The target was the transposon-encoded protein TnpV from Ruminococcus: MLFKSKQTVDGAPVWEVDTDTQTVRHRNPKTGETERYVFHTDHIRYYLHHIEDMRPDLLQEIVDKGEIYKHLDELDTKVTDAVNRQTELLMQSSRDYQAAVMSGRIDQSGAIGNLLRMQAQRAVYDTMIYLWKDDE

The starting antibody Fv, with its heavy (HC) and light (LC) chains each numbered sequentially, was: VH: EVQLVQSGAEVKKPGASVKVSCKASGYTITRGQIHWVRQAPGQGLEWIGGIFALYNATVYRRKFQGRVTMTADTSTSTVYMELSSLRSEDTAVYYCAREGPSKGFVVWGQGTLVTVSS VL: DVQVTQSPSSLSASVGDRVTITCRSSQSVELLIFLNFLSWYLHKPGKAPQLLIYEISRRASGVPDRFSGSGSGTDFTLTISSLQPEDFATYYCMQSEYMQGTFGQGTKVEIK

Predicted structure:
């Protein structure tokens, strides 16, 4: 779905986000250029679908304030960093991972590492992406 | 009603370990995070670490890294915090607390006094 | 590590007074850009801490309207609009992010 800022220049929105393509567009009134920012991570794809479903009013507000690029860029960075850090912690505490690394079983350590990264990603997403949940 | 019930007070000598339990009722411990916070006499609240049991994810404050271990037993809905190499400055009331979705620490245990004395 | 500083460390006030407690974080807390949250707690001797405010300005369930939170960036405020006798306590702010929390040093509120 396309969310457009109320602010316009020459009849075009100054800011917009397409939640289906994870694309932010900015029309710079000083240079006349339209800048296009595409977010490629699953973090942004899942987040945009989630905020569109749960708080489209909030997403529209962020776009209207001209903060949508900064918002998504900071989210993408912070979630990526949290996933990396949590993956490292899970690897440090995983006996199976450590044993596979120490024995030189590269395909086994790679497979366990991928599982631990997916586990870290789910923990981070439940904490940082899937906001505005109802209490149980 | 969500409740967290902690194990009883403990007296330990320097160099020992202590393991405090936090049993949840009315709440499945896999549906959020359990955090541990302490308050030493005359001091403020100090965060120690947290566990997200569903994902076996733990994060500890750097000050406690290497001395603290948090574990969960989902079959008994119980989280444990073990603190090793105890010092007299580890004397404190230790609390467990639940962080629900996108919220602060909404439910707290009653606290467990741990006394470390020579 | 994130550092969180509260002021004042203590204050005395009368019933009915407006009380303001401030909290400053070494890292920016951004609700709309987010992932760092600021919360406020009340702690009375012999009792577990109690959540008052989460996400900078949202009151926890059952918390009276006289409690409000505000702020952005690194500077945050808890306000008690009309102090009541039951509001004698120590108040803490906490900055949290993914699975980490940092408490301020606390502000003791004493009723004259």
């Amino acid at each position: 779905m396309l969310f457009k800022s109320k602010q316009t220049v020459d009849g075009a929105p100054v800011w917009e986000v397409d939640t289906d393509t994870q694309t932010v567009r900015h029309r710079n009134p000083k240079t006349g250029e339209t800048e296009r920012y595409v977010f490629h991570t699953d973090h942004i794809r899942y987040y945009l679908h989630h905020i569109e479903d749960m708080r489209p009013d909030l997403l529209q507000e962020i776009v209207d304030k001209g903060e949508i690029y900064k918002h998504l860029d900071e989210l993408d960075t912070k979630v990526t960093d949290a996933v990396n850090r949590q993956t490292e912690l899970l690897m440090q505490s995983s006996r199976d991972y450590q044993a596979a690394v120490m024995s030189g079983r590269i395909d086994q350590s790679g497979a366990i590492g991928n599982l631990l990264r997916m586990q870290a990603q789910r923990a981070v997403y439940d904490t940082m992406i899937y906001l505005w949940k109802d209490d149980e | 009603e969500v409740q967290l019930v902690q194990s009883g007070a403990e007296v330990k000598k320097p160099g020992a370990s202590v393991k405090v339990s936090c049993k949840a009722s009315g709440y499945t411990i896999t549906r959020g995070q359990i955090h541990w916070v302490r308050q030493a006499p005359g001091q403020g609240l100090e965060w120690i670490g947290g566990i997200f049991a569903l994902y076996n994810a733990t994060v500890y404050r750097r000050k406690f890294q290497g001395r603290v271990t948090m574990t969960a037993d989902t079959s008994t809905s119980t989280v444990y915090m073990e603190l090793s190499s105890l010092r007299s400055e580890d004397t404190a009331v230790y609390y467990c607390a639940r962080e629900g979705p996108s919220k602060g620490f909404v439910v707290w245990g009653q606290g467990t006094l741990v006394t470390v004395s020579s | 590590d994130v550092q969180v500083t509260q002021s004042p460390s203590s204050l005395s006030a009368s019933v009915g007074d407006r009380v303001t407690i401030t909290c400053r974080s070494s890292q920016s807390v951004e609700l709309l850009i987010f992932l760092n949250f600021l919360s406020w707690y009340l702690h009375k001797p012999g009792k577990a801490p109690q959540l008052l405010i989460y996400e900078i300005s949202r009151r926890a369930s059952g918390v009276p309207d006289r409690f409000s939170g505000s702020g952005s960036g690194t500077d945050f405020t808890l306000t008690i609009s009309s102090l009541q006798p039951e509001d004698f306590a120590t108040y803490y702010c906490m900055q949290s992010e993914y699975m980490q929390g940092t408490f301020g040093q606390g502000t003791k509120v004493e009723i004259k």

All structures and effects on binding are computed rather than measured, and may be mistaken.

## Trial 1

HC Gln33Asn/Ala57Tyr/Thr58Leu with LC Asn36Gln reduced predicted binding relative to the starting design, which remained the template. The shorter HC Asn33 lost the hydrogen bond to target Thr127, while HC Tyr57 packed against target Gln86, Ala123 and Thr127 where alanine had made little contact. The antibody shifted, and HC Tyr55 exchanged its backbone hydrogen bond to target Gln119 for one to Gln86. The new ring may have gained its packing by displacing its neighbours.

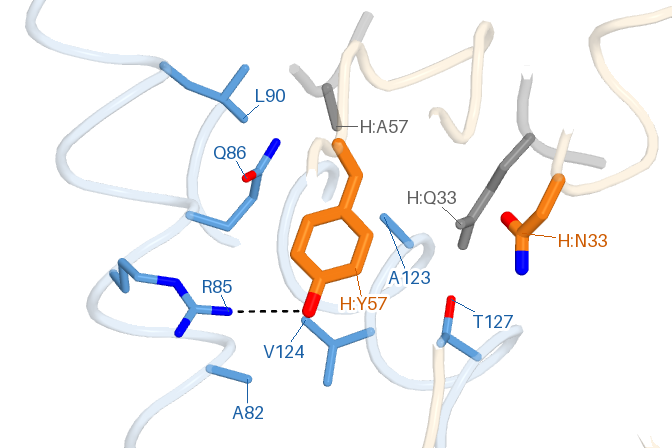
HC Ala57Tyr/Gln33Asn near target Gln86, Ala123 and Thr127, with old side chains in gray, new ones in orange and target residues in blue. The close-ups each come from a single predicted structure, whose polar contacts are dashed; the text goes by what most predictions agree on, which may be fewer bonds.

## Trial 2

With HC Arg31Lys/Leu54Lys/Ser102Arg and LC Phe34Pro, predicted binding was greatly reduced. In the template, HC Arg31 lay against target Glu136 and LC Phe34 against target His71, while the other mutated residues made little or no contact. The variant could not be placed reliably, so its contacts offered no explanation.

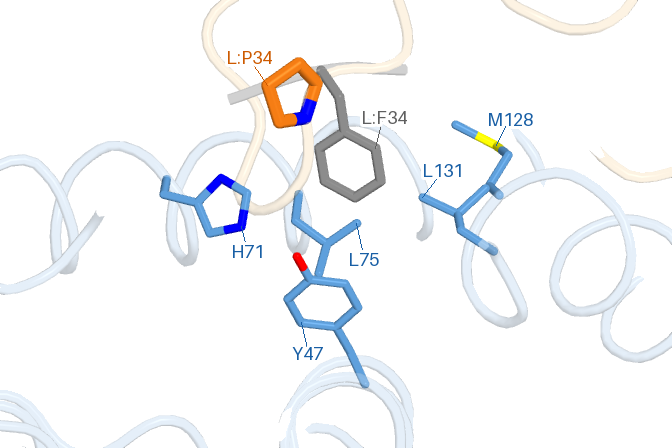
LC Phe34Pro, overlaid on the template pose, near target His71, Leu75 and Leu131.

## Trial 3

HC Arg31His/Lys103Ser and LC Glu97Tyr/Tyr98Met sharply reduced predicted binding, leaving no dependable model of the complex. LC Tyr98 had packed against target Ala82, Gln86, Ala123, Val124, Thr127 and Met128 and hydrogen-bonded to Gln86. Flexible methionine offers neither a flat ring nor a hydroxyl, making this mutation a plausible cause, although it was not tested alone.

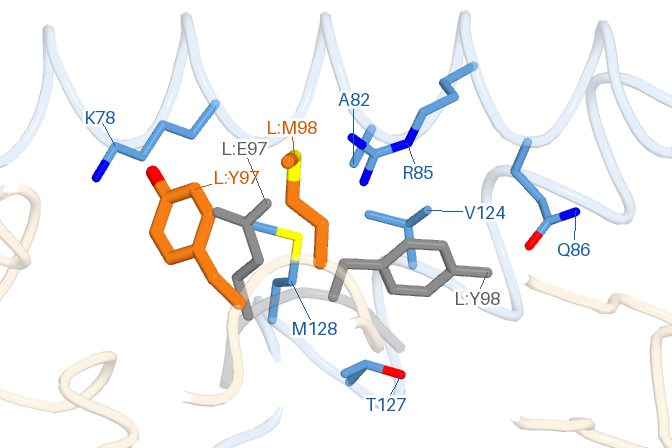
LC Tyr98Met/Glu97Tyr, overlaid on the template pose, near target Arg85, Gln86 and Met128.

## Trial 4

The mutations HC Tyr55Leu/Ser102Phe/Lys103Tyr and LC Glu30Asn strongly reduced predicted binding. No reliable pose emerged. HC Tyr55 had rested on target Arg122, Ala123 and Asp126, forming a hydrogen bond to Asp126 that a leucine side chain cannot make. Any benefit from removing the negative charge of LC Glu30 near target Glu74 was apparently outweighed.

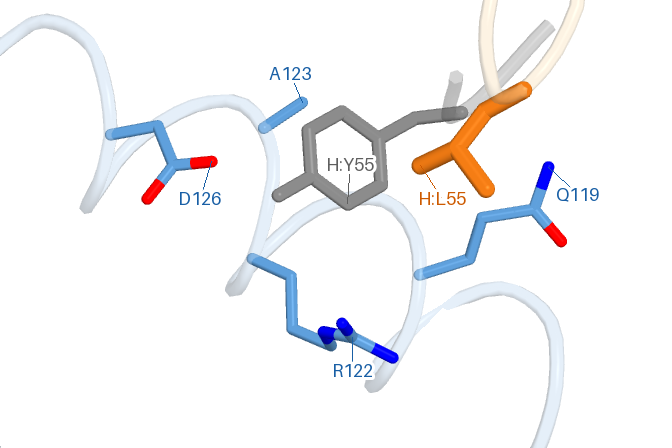
HC Tyr55Leu, overlaid on the template pose, beside target Gln119, Arg122, Ala123 and Asp126.

## Trial 5

HC Glu99Asp with LC Leu31Glu/Glu97Asp/Gln100Ile left predicted binding essentially unchanged, and the template was kept. These residues at most grazed the target, before or after mutation, which probably explained the tolerance. Elsewhere, LC Phe37 gained packing against target Leu131, while LC Tyr98 lost its packing against target Ala123.

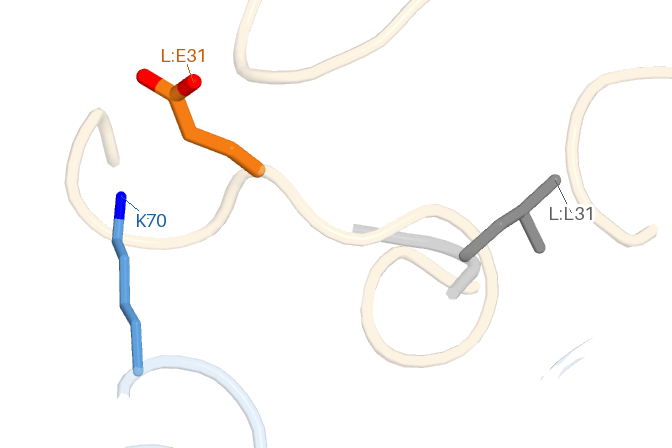
LC Leu31Glu near target Lys70, with the template overlaid on the new pose.

## Trial 6

After HC Phe52Met and LC Leu32Val/Asn36Pro/Tyr98Phe, predicted binding was reduced. LC Phe98 kept much of the tyrosine's packing but, lacking the hydroxyl, lost the hydrogen bond to target Gln86. HC Met52 retained contact with target Ala123 and Asp126 and reached Thr127, whose hydrogen bond with HC Gln33 disappeared. Nonpolar packing seemed a poor substitute for these polar interactions.

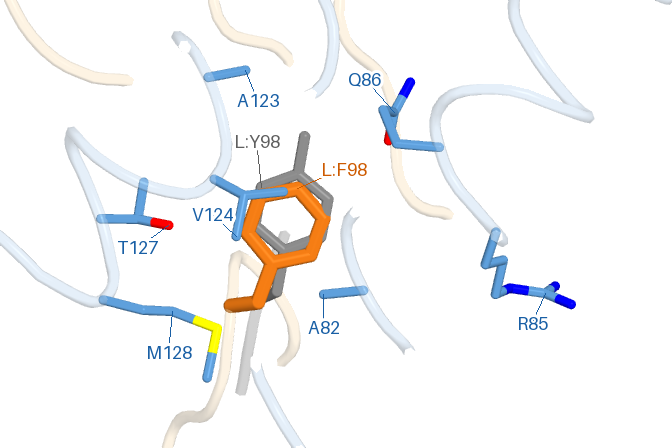
LC Tyr98Phe among target Ala82, Gln86, Val124, Thr127 and Met128.

## Trial 7

Combining HC Tyr55Val/Ala57Asn/Ser102Phe with LC Asn36Trp greatly reduced predicted binding, and the antibody's position became uncertain. Of the residues replaced, only HC Tyr55 had made substantial contact. Short, branched valine could probably not cover the helix surface at target Arg122 and Ala123, and had no hydroxyl to offer Asp126.

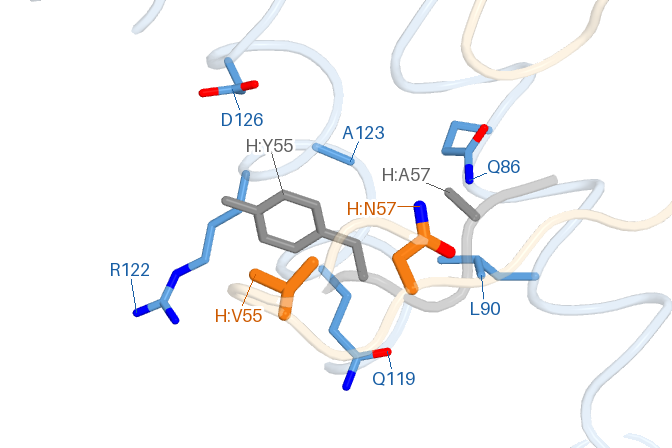
HC Tyr55Val/Ala57Asn near target Gln86, Leu90, Arg122 and Asp126.

## Trial 8

For HC Tyr55Arg with LC Ile33Val/Phe34Asp/Tyr98Phe, predicted binding was severely reduced. The mutations removed the HC Tyr55 ring, the LC Phe34 ring that met target His71, and the LC Tyr98 hydroxyl. Arginine could in principle pair with target Asp126, but no trustworthy pose supported this, and the individual effects could not be separated.

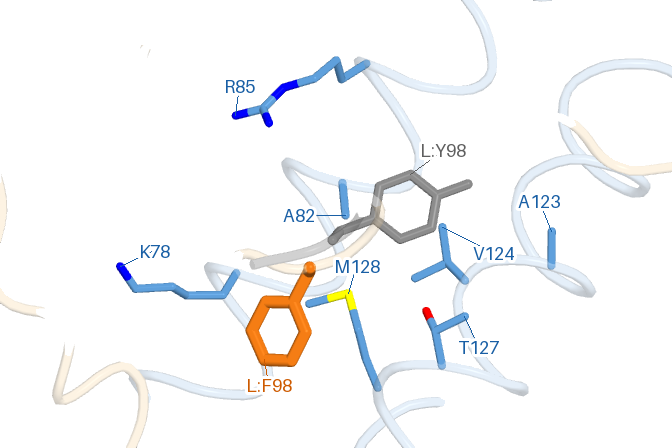
LC Tyr98Phe near target Ala82, Val124, Thr127 and Met128.

## Trial 9

HC Ala57Val/Gly100Arg and LC Leu31Pro/Phe34Pro improved predicted binding. HC Val57 packed against target Gln86, Leu90 and Ala123, which alanine had only brushed, suggesting that a small increase in bulk filled the space. HC Arg100 formed a salt bridge with target Glu136, in an acidic loop that glycine had not engaged. These gains apparently outweighed the loss of LC Phe34 packing against target His71; LC Pro34 only grazed target Leu131, and LC Pro31 made no stable contact. The variant became the template, carrying all four mutations forward.

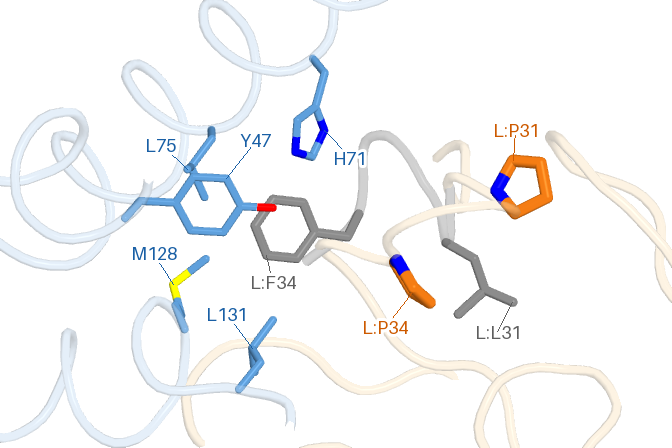
LC Phe34Pro/Leu31Pro with target His71, Leu75 and Leu131.

## Trial 10

On the new template, HC Val57Ile and LC Asn36Ser/Arg58Lys/Tyr98Phe greatly reduced predicted binding. Although larger than valine, HC Ile57 packed only against target Leu90. LC Phe98 again lost the hydrogen bond to target Gln86, and LC Lys58 sat near the similarly charged target Arg55. Each may have contributed, and new packing of LC Leu32 against target Leu58 and Glu61 did not compensate.

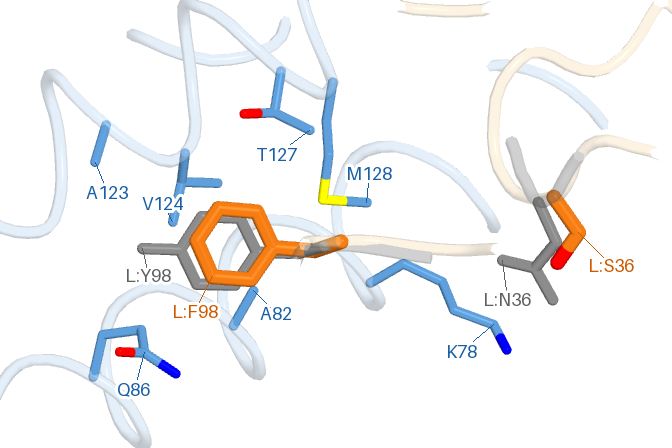
LC Tyr98Phe/Asn36Ser near target Lys78, Gln86, Val124 and Met128.

## Trial 11

With HC Asn56Gly and LC Ile33Leu/Pro34Gly/Arg58Lys, predicted binding was much reduced. HC Gly56 lost the backbone hydrogen bond to target Gln119. LC Ile33 had nestled among target Leu58, Ile62, His71 and Trp132, whereas its differently branched isomer, leucine, kept only His71. The glycines may also have loosened their loops, raising the cost of adopting the bound shape.

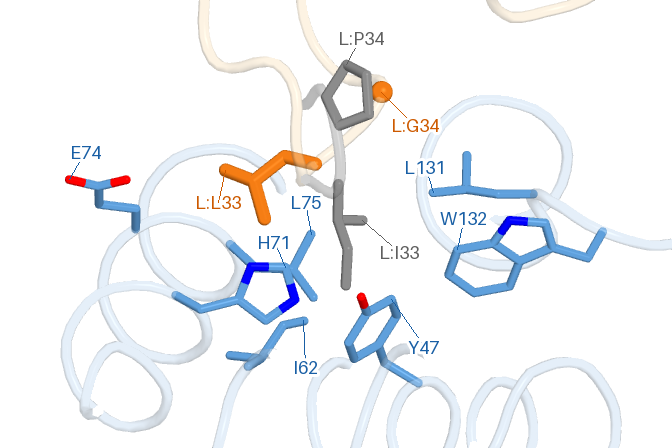
LC Ile33Leu/Pro34Gly near target Ile62, His71, Leu131 and Trp132.

## Trial 12

HC Val57Tyr/Arg100Lys/Ser102Gly with LC Arg58Lys sharply reduced predicted binding. HC Lys100 hydrogen-bonded to the backbone of target Glu136 in place of arginine's salt bridge. HC Tyr57 reached target Val124 and Thr127 but left Leu90. As in trial 1, the antibody moved, losing the hydrogen bonds from HC Gln33 to target Thr127 and from HC Tyr55 to target Gln119. The recurrence suggested that tyrosine was too bulky for HC position 57.

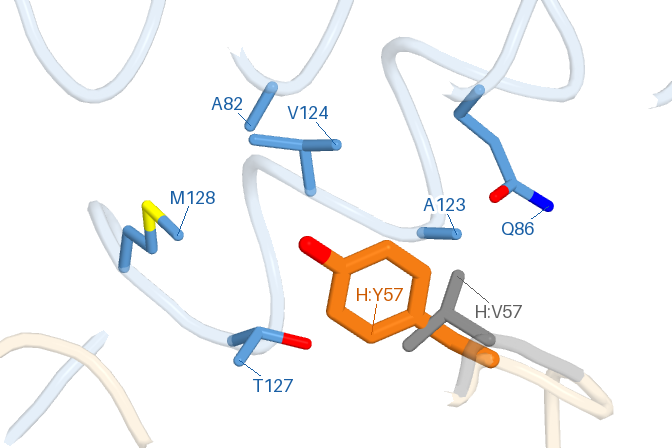
HC Val57Tyr near target Gln86, Ala123, Val124 and Thr127, with the template overlaid on the new pose.

## Trial 13

Introducing HC Val57Leu and LC Ile33Leu/Asn36Ser/Leu38Phe strongly reduced predicted binding and gave no well-defined complex. HC Val57 and LC Ile33 had both fitted against partly hydrophobic patches, around target Leu90 and Ile62 respectively. Leucine preserves hydrophobicity but branches farther from the backbone, so a mismatch in shape was a possible cause.

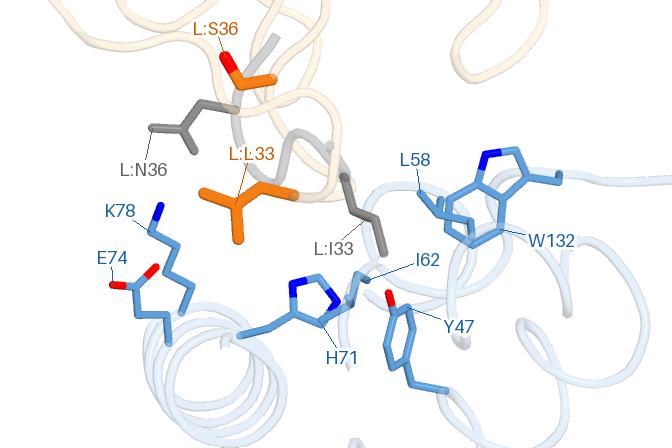
LC Ile33Leu/Asn36Ser near target Leu58, Ile62, His71 and Lys78.

## Trial 14

After HC Leu54Ile/Asn56Tyr/Ser102Asp and LC Ile33Gln, predicted binding was about the same, and the template was retained. HC Tyr56 lost the backbone hydrogen bond to target Gln119, and polar LC Gln33 left the hydrophobic patch for target Lys70 and Glu74. Its neighbours appeared to compensate: LC Leu32 gained a backbone hydrogen bond to target His71, and LC Pro34 settled against target His71 and Leu75.

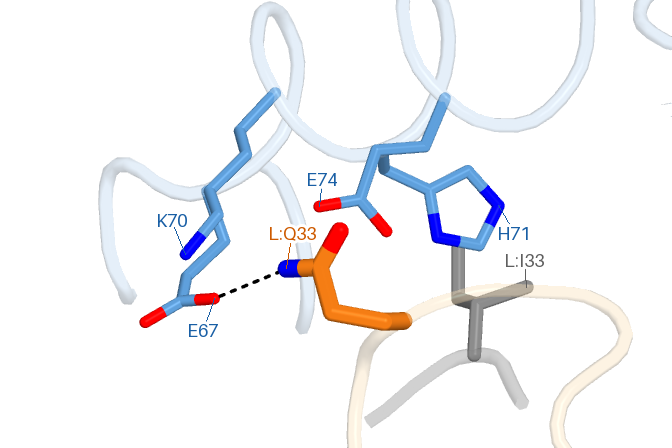
LC Ile33Gln near target Lys70, His71 and Glu74, with the template overlaid on the new pose.

## Trial 15

With HC Gly32Tyr/Ser102Arg and LC Ile33Ser/Arg58Lys, predicted binding was improved. LC Ser33 traded isoleucine's packing for a hydrogen bond to target Glu74, whose carboxylate suits a hydroxyl donor. LC Leu32 took over part of the vacated surface, packing against target Glu61 and Ile62 and making a backbone hydrogen bond to His71. HC Arg102 reached target Leu131, which serine had not, although HC Phe52 lost its packing against target Ala123.

HC Tyr32 only skimmed target Asp135, and LC Lys58 made no lasting contact. All four mutations entered the template, with none individually shown to be responsible. In this model HC Arg100 paired with target Asp135, and LC Pro34 lay against target His71 and Leu75.

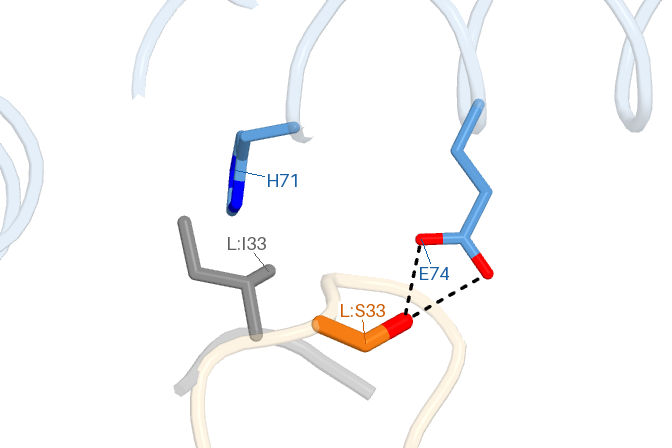
LC Ile33Ser beside target His71 and Glu74, with the previous template overlaid on the new pose.

## Trial 16

HC Phe52Asn/Arg100His and LC Pro34Tyr/Met99Asn greatly reduced predicted binding. HC His100, probably uncharged, replaced the salt bridge to target Asp135 with a hydrogen bond to Glu136, and bulky LC Tyr34 contacted target Leu58 and Leu131 instead of His71 and Leu75. In the altered pose, HC Asn52 hydrogen-bonded to target Asp126, but HC Tyr55 lost its hold on that residue and HC Asn56 its bond to target Gln119. The new contacts seemed to displace more valuable ones.

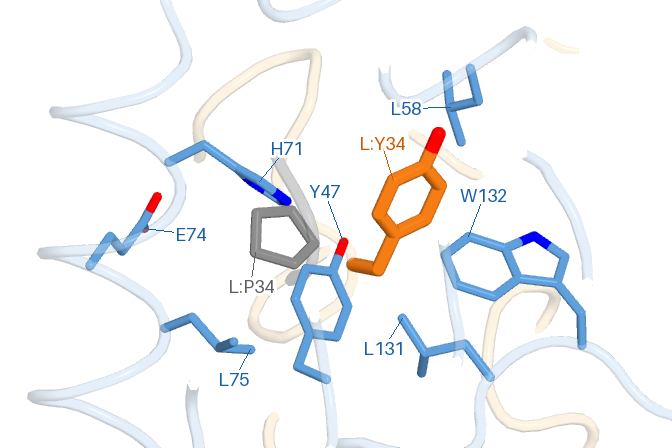
LC Pro34Tyr near target Leu58, His71, Leu75 and Leu131.

## Trial 17

For HC Tyr32Asn/Leu54Tyr/Tyr55Lys with LC Leu35Ile, predicted binding was severely reduced, and the complex could not be modelled with confidence. As with arginine, a positive charge apparently could not stand in for HC Tyr55 beside target Asp126. The altered branching of LC Ile35 may also have disturbed leucine's packing against target Glu74, Lys78 and Met128.

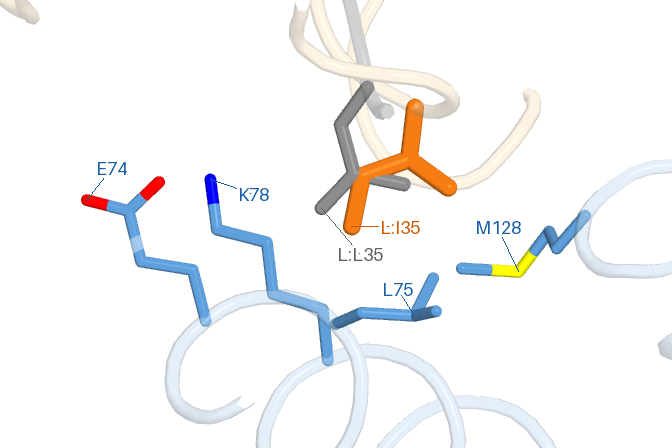
LC Leu35Ile among target Glu74, Leu75, Lys78 and Met128.

## The final design and the preferences of TnpV

The best design came from trial 15 and carried HC Gly32Tyr/Ala57Val/Gly100Arg/Ser102Arg and LC Leu31Pro/Ile33Ser/Phe34Pro/Arg58Lys. Its predicted binding was greatly improved over the start, and its interface was modelled with confidence. Its sequence was: VH: EVQLVQSGAEVKKPGASVKVSCKASGYTITRYQIHWVRQAPGQGLEWIGGIFALYNVTVYRRKFQGRVTMTADTSTSTVYMELSSLRSEDTAVYYCARERPRKGFVVWGQGTLVTVSS VL: DVQVTQSPSSLSASVGDRVTITCRSSQSVEPLSPLNFLSWYLHKPGKAPQLLIYEISKRASGVPDRFSGSGSGTDFTLTISSLQPEDFATYYCMQSEYMQGTFGQGTKVEIK

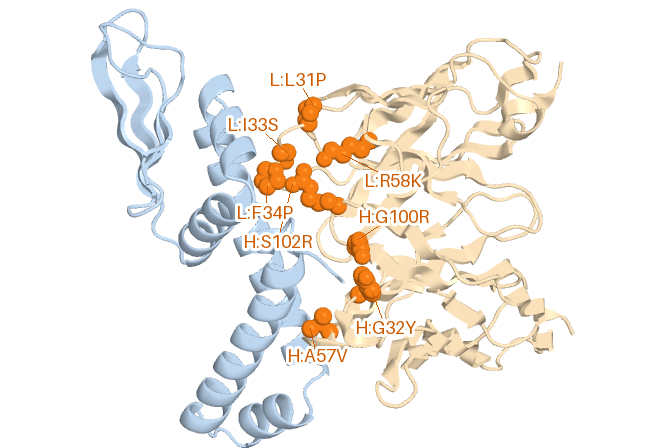
The final complex, with TnpV in pale blue, the antibody in pale orange and side chains that differ from the start as orange spheres.

The predictions favoured tyrosines at HC 55 and LC 98, each combining ring packing on the target's helices with a hydrogen bond, to Asp126 and Gln86 respectively. Every variant replacing either had reduced predicted binding, though always alongside other mutations. Around them, the models favoured HC Gln33 bonding to target Thr127, HC Phe52 against target Asp126, and a compact valine at HC 57 between target Gln86, Leu90 and Ala123.

Farther out, they favoured arginine at HC 100 for the target's acidic Asp135 and Glu136, accompanied by HC Arg102 against target Leu131. In the first LC binding loop, the preferred arrangement was nonpolar Leu32, Pro34 and Leu35 around a small polar Ser33 directed at target Glu74. The predictions argued against side chains larger than valine at HC 57, lysine or histidine at HC 100, leucine at LC 33, and the loss of either central tyrosine, even to phenylalanine at LC 98.